A phenylalanine sits in a loop of our target, between a glycine and a glutamate, its greasy ring keeping company with acidic side chains. The target is a YacL family protein from Pontibacterium, possibly just one domain of it, and our binder is a 63-residue minibinder with two helices.

Here is the target: MEYEFSQDFTGPEARFSMGHEALGYWLTQEVGDRADKIASLFKALNDLTQGTAWDFVLDGFEYDLLLSRNDATVKAHSLNAGDEADLEEDMDFYDAESSARCGLEDFASLLKDWAEFVGYAG

And here is the starting binder: SLAEKMAIQKEIRQIFWDIMDNALDELKAETGGKPSKKQRKEFTAYIRFLTLMQKITIFIVLN

Co-folded model of the target and the binder:
């Protein structure tokens, strides 16, 4: 998983290599430099690492974030398991913007790097 | 100044995030946390519209 951060005219932006684009969209558009969101994500990672939580779900605007002790998944709401899949999903089930997955350690490193880039003071 | 432009940009982003947060809260309240496929499609379209308006607003205000 490779990513680059930049300051765009519209704010900080994360761009990811092929296969992880949804993480970039979610991180840029739904987390941004919001200190309360970054703090809650660090808390969730700590709870998973300390073994006081089994999973964590964040219901976002377009995406859900699902954390387990092993991995992190960002998934568009159209792919949520709670809804019946529409057979008309024929064109976009493999859309690179619809989901992304990485190891939990990679996600933790990503969040640390993003927090440093946007100037999160904790 | 650059510092003033950065502060205005962040304020605009926060305004739009607040609007989106409120809209999500309303969707959850109206649907008991289980929106229909149609409601989610309409909500996604609204969020994407707000995201576009946020970017346009920043561009206009800072140029």
């Amino acid at each position: 998983m490779e990513y680059e951060f930049s300051q765009d005219f519209t704010g900080p932006e994360a761009r990811f290599s092929m296969g992880h684009e949804a993480l970039g969209y979610w991180l840029t558009q739904e987390v941004g430099d919001r200190a309360d969101k970054i703090a809650s994500l660090f808390k969730a990672l700590n709870d998973l690492t300390q073994g006081t939580a089994w999973d964590f779900v964040l219901d976002g605007f377009e995406y859900d974030l699902l954390l387990s002790r092993n991995d992190a998944t960002v998934k568009a709401h159209s792919l949520n398991a709670g809804d019946e899949a529409d057979l008309e999903e024929d064109m976009d089930f493999y859309d690179a913007e619809s989901s992304a997955r990485c190891g939990l350690e990679d996600f933790a490193s990503l969040l640390k790097d993003w927090a440093e880039f946007v100037g999160y003071a904790g | 100044s650059l510092a003033e432009k950065m502060a205005i940009q962040k304020e605009i982003r926060q305004i739009f995030w607040d609007i989106m947060d409120n809209a999500l809260d309303e969707l959850k309240a109206e649907t008991g946390g289980k929106p229909s496929k149609k409601q989610r499609k309409e909500f996604t379209a609204y969020i994407r519209f707000l995201t576009l308006m946020q970017k346009i607003t920043i561009f206009i205000v800072l140029n």

That phenylalanine is the target's F61, and both binder helices lie against it. Nearby the target offers the acidic D59 and E62 and the basic R34, while another of its loops presents F9 and T10. Every structure and outcome here is a computer prediction, untested by experiment.

We begin by modeling D21F with I58V, and the pair appears to impair binding severely. Originally, binder D21 forms a salt bridge with target R34, and binder I58 rests on target F9 and T10. The variant cannot be placed reliably on the target, so we have no new contacts to read.

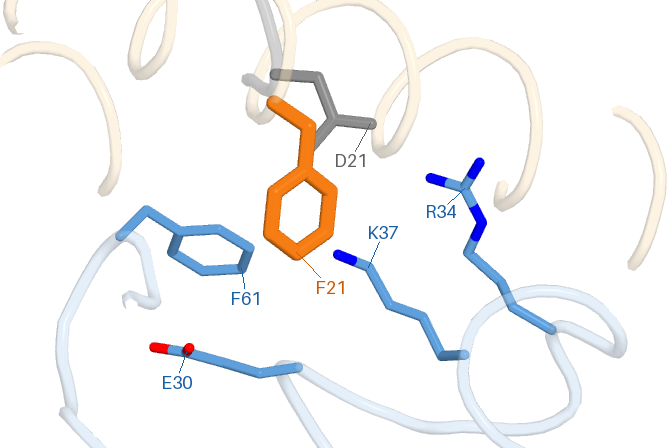
D21F near target E30, R34, K37 and F61, with the old side chain gray, the new one orange and target residues blue, as in all close-ups. These views use one predicted model apiece and draw its polar contacts as dashes; the text counts only contacts that most of the models share.

Next comes R48L with L62G, whose predicted binding is weaker than that of the starting design. Leucine cannot keep the salt bridge from binder R48 to target E62, and glycine gives up a faint touch on target F9. The lost charge pair looks the likelier cost.

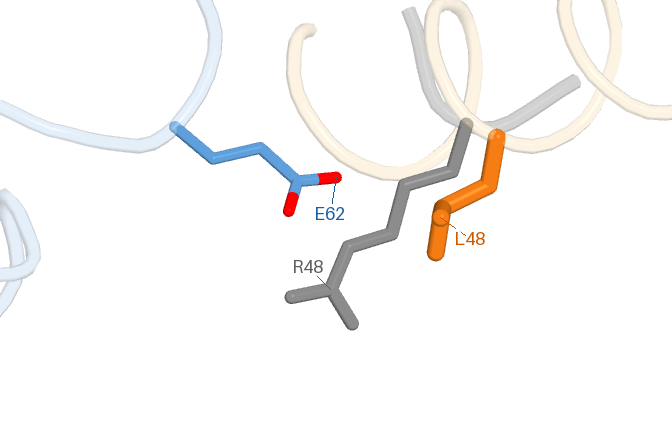
R48L beside target E62.

On the next prediction, L2Y with T51R would make binding stronger. Binder T51, in the second helix, only grazes target Q29. Arginine reaches further, hydrogen bonding to that residue's backbone and pairing with target E62. Position 2 makes no lasting contact either way, so the arginine is the more plausible cause. Both changes carry forward.

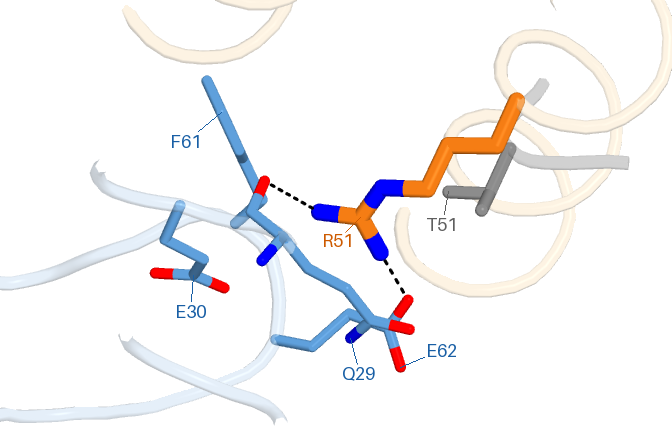
T51R among target Q29, E30, F61 and E62.

Now take D21N with R40F, which hurts computed binding badly. Asparagine resembles aspartate but has no charge, and the bridge to target R34 disappears. Binder R40 pairs with target D59 and hydrogen bonds to target H77, whereas phenylalanine merely leans on the target's H77 and A81. Either loss could matter.

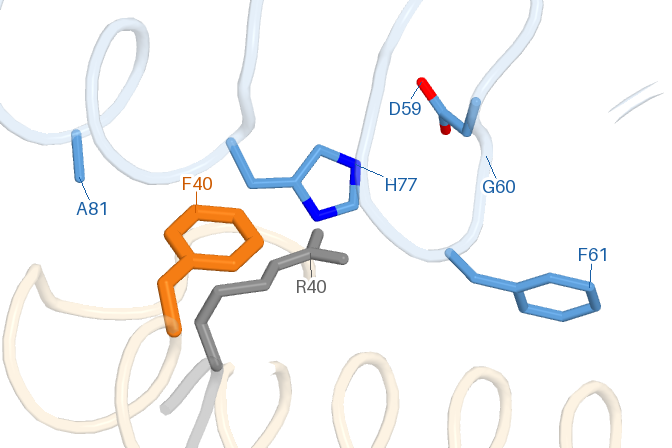
R40F with target D59, G60, F61, H77 and A81.

With the best design so far as our baseline, W17Q with K41V lowers predicted affinity. Binder W17, in the first helix, spreads across target Q29, E30, V31, R34 and F61. Glutamine keeps only R34 and F61. Position 41 stays clear of the target, so we probably miss the broad ring.

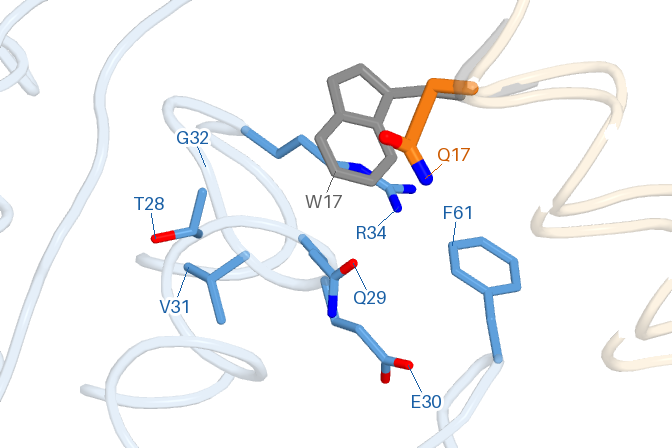
W17Q with target T28 through G32, R34 and F61.

The binder bearing R13M and R40A is expected to stick far less well. Binder R13 bonds to the backbone of target T10 and pairs with target D33, but methionine just rests on target G11. Alanine at 40 falls short of the target altogether. Both changes withdraw a positive charge from an acidic partner.

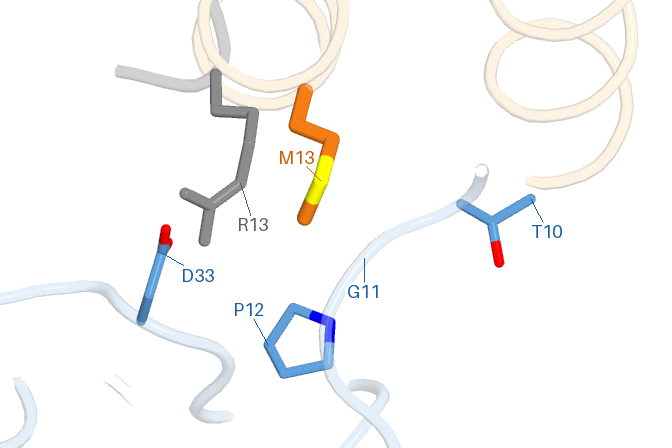
R13M near target T10, G11, P12 and D33.

What about L24K with R48W? In the model, binding weakens. Lysine trades the leucine's contact with target G60 for a hydrogen bond to the backbone of target D59. Tryptophan covers target Q29 and E62 and even hydrogen bonds to the glutamate, yet it cannot supply the arginine's charge, which may matter more.

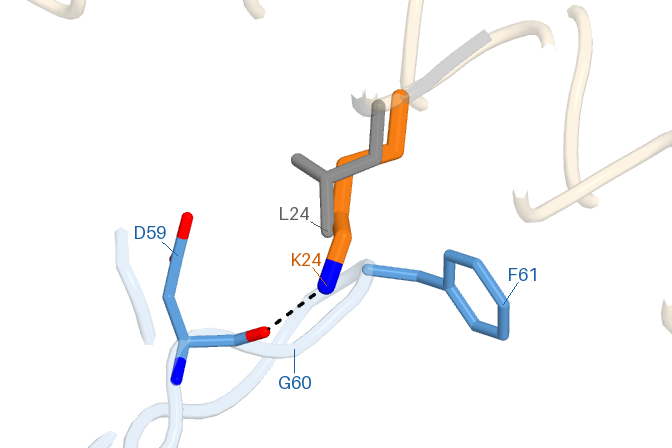
L24K beside target D59, G60 and F61.

For Q9M with L24T, predicted binding falls far below the best design so far. Methionine touches target F9 but loses the glutamine's hydrogen bond to its backbone. The short threonine scarcely reaches target F61, and binder F43 loses that ring too, suggesting a looser fit around it.

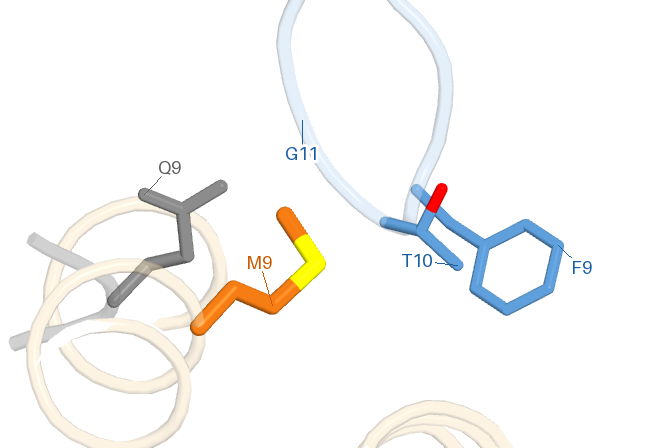
Q9M near target F9, T10 and G11.

On our next prediction, K37E with N63S would make binding little different. Binder K37 only brushes target D86, and the glutamate lands near the like charge of target E84, apparently at little cost. The binder's last residue stays off the interface. We keep neither change.

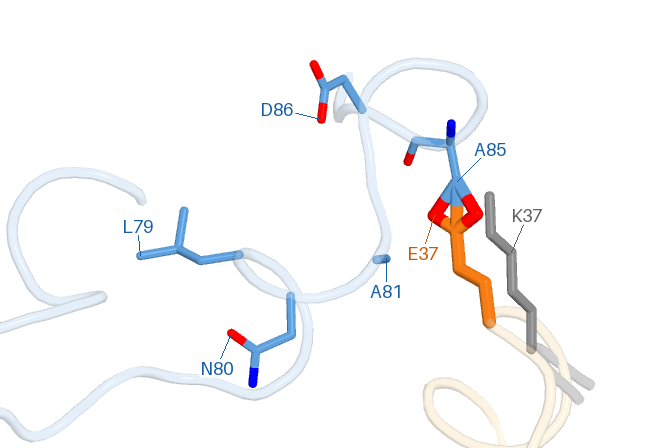
K37E with target L79, N80, A81, A85 and D86.

We then evaluate I58S with F59M, which hurts modeled binding. Toward the end of the binder's second helix, both new side chains still meet target F9, but serine loses target T10, and binder Q9 loses its backbone hydrogen bond. This loop may prefer bulkier hydrophobic cover.

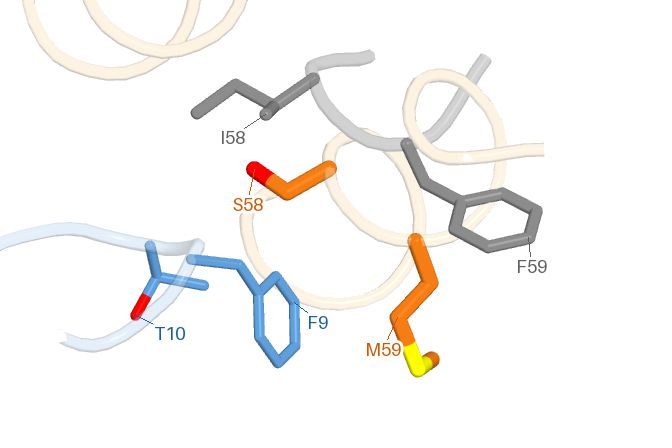
I58S and F59M against target F9 and T10.

Against the same baseline, L24M with R48S lowers predicted affinity. Methionine preserves the leucine's contacts with target G60 and F61, while serine leaves target E62 entirely. As with leucine and tryptophan at 48, the lost salt bridge is a reasonable suspect.

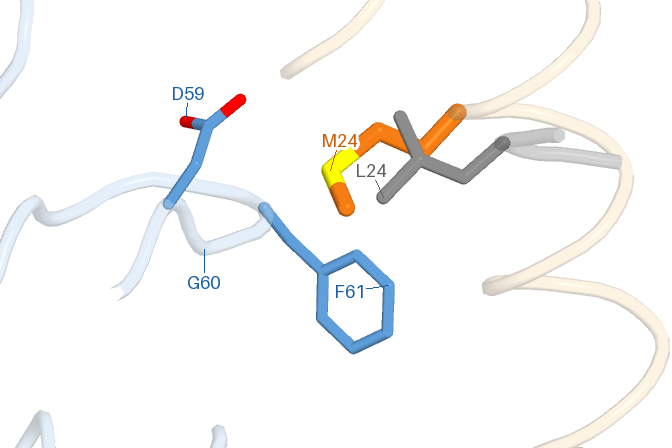
L24M beside target D59, G60 and F61.

A binder carrying D21P and F59Y is expected to hold on much more weakly. Proline touches target F61 but abandons target R34, and it tends to disrupt helices. Tyrosine makes only glancing contact with target F9, where the binder's phenylalanine sat against it.

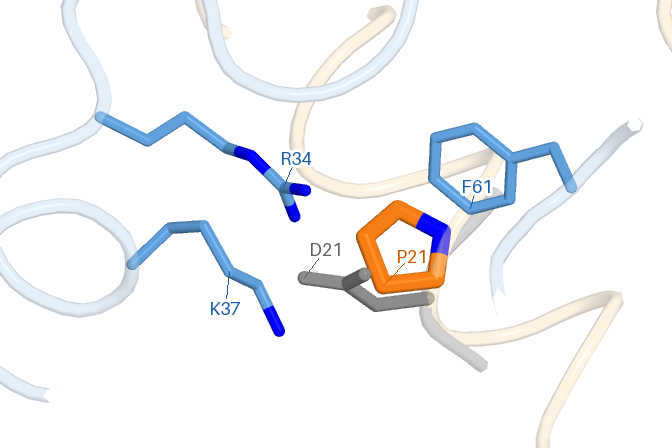
D21P with target R34, K37 and F61.

Now we model Q9G with L24H, which appears to enhance binding. Histidine keeps target G60 and F61 and extends to target D59, perhaps because a polar ring suits this partly greasy, partly charged patch. Glycine surrenders a hydrogen bond, but binder Y2, K5 and M6 now settle on the target's Q7 and F9 region, possibly given room by the missing side chain. We cannot divide the credit, and both changes stay.

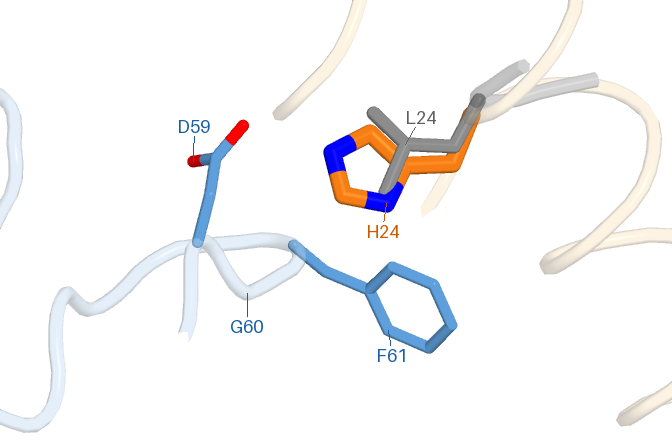
L24H beside target D59, G60 and F61.

For Q14E with T44I, predicted binding is stronger than that of the best design so far. Position 14 has no persistent contact before or after. Isoleucine keeps the threonine's contact with target E62 and adds target L79, a natural hydrophobic partner, while binder K37 gains a hydrogen bond to the backbone of target N80. The isoleucine probably contributes more, and we carry both forward.

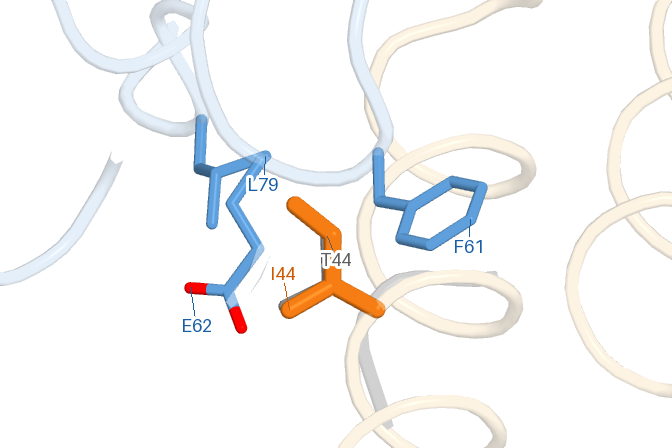
T44I with target F61, E62 and L79.

On this next prediction, R40W with R51T would make binding much weaker. Tryptophan stays against target H77 but cannot pair with target D59. Threonine gives up the bridge to target E62 and hardly reaches target Q29. The acids flanking target F61 each lose an arginine partner, a plausible reason for the drop.

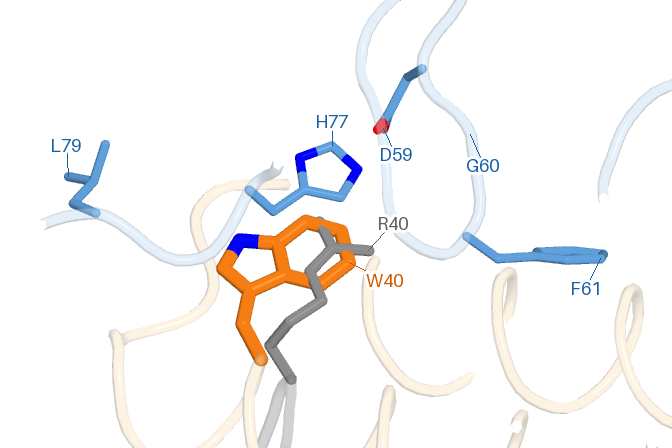
R40W with target D59, G60, F61, H77 and L79.

Evaluating M6T with I47M, we find computed binding neither clearly helped nor hurt. Threonine loses target Q7 and draws back from target F9, while methionine takes over the isoleucine's place on target F61. The site seems to tolerate this pair, and we leave it behind.

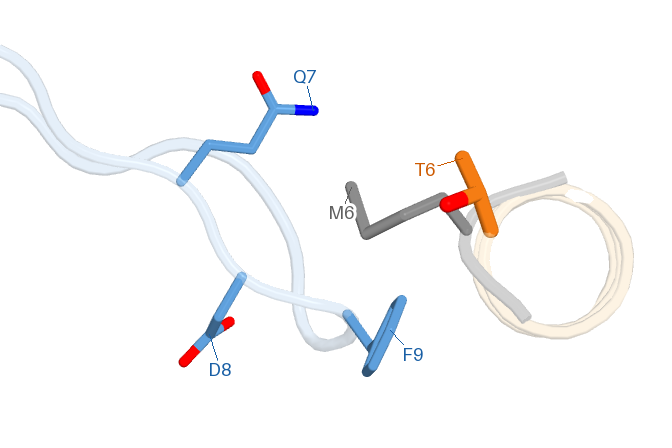
M6T near target Q7, D8 and F9.

K41V with K55R keeps predicted affinity near baseline. Valine drops a faint contact with target L79. Arginine rests on target T10 as the lysine does and adds a hydrogen bond, though binder K37 loses its bond to target N80. Neither change is kept.

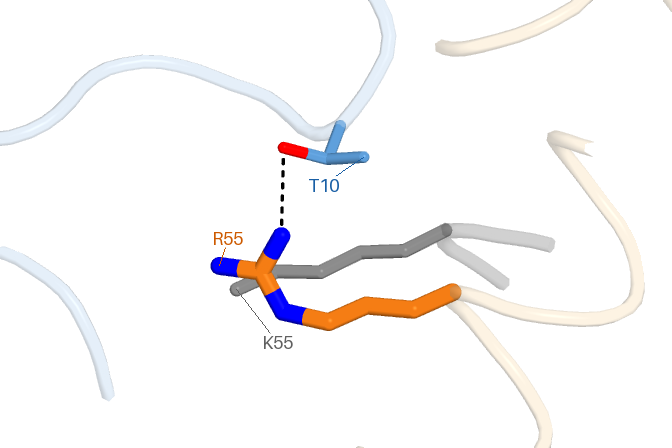
K55R beside target T10.

So the best design overall carries L2Y, Q9G, Q14E, L24H, T44I and T51R. It is predicted to bind far better than the start, with a confidently modeled interface.

Here is its sequence: SYAEKMAIGKEIREIFWDIMDNAHDELKAETGGKPSKKQRKEFIAYIRFLRLMQKITIFIVLN

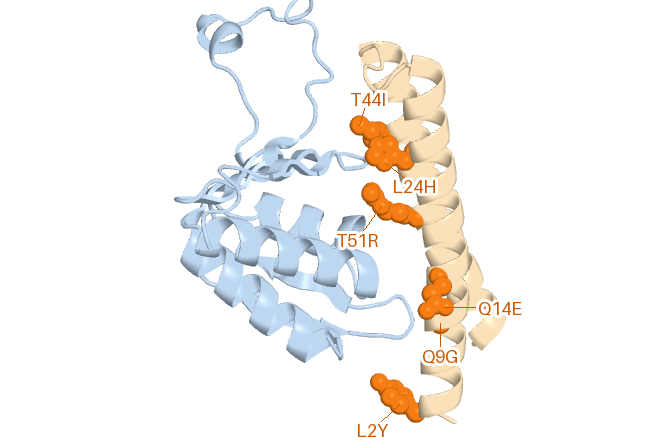
The final complex, with the target pale blue, the binder pale orange and side chains that differ from the start as orange spheres.

What does this target want? Since the changes come in pairs, any single preference is an inference. The predictions favor surrounding target F61 with binder W17, M20, F43 and I47, with a broad ring at 17, histidine at 24 on the polar rim, and a hydrophobic residue at 44 reaching target L79.

Around that core, they favor matched charges: binder R13 for target D33, D21 for target R34, R40 for target D59, and R48 and R51 for target E62. At target F9, they favor hydrophobic cover from binder positions such as 2 and 58, with glycine accepted at 9. Binder positions 37, 41 and 63 seem forgiving.

Above all, the predictions argue against trading those charge pairs for neutral side chains, however large. Every variant that replaces binder D21 or R40 is predicted to bind far more weakly, and every one that replaces R48 also loses ground.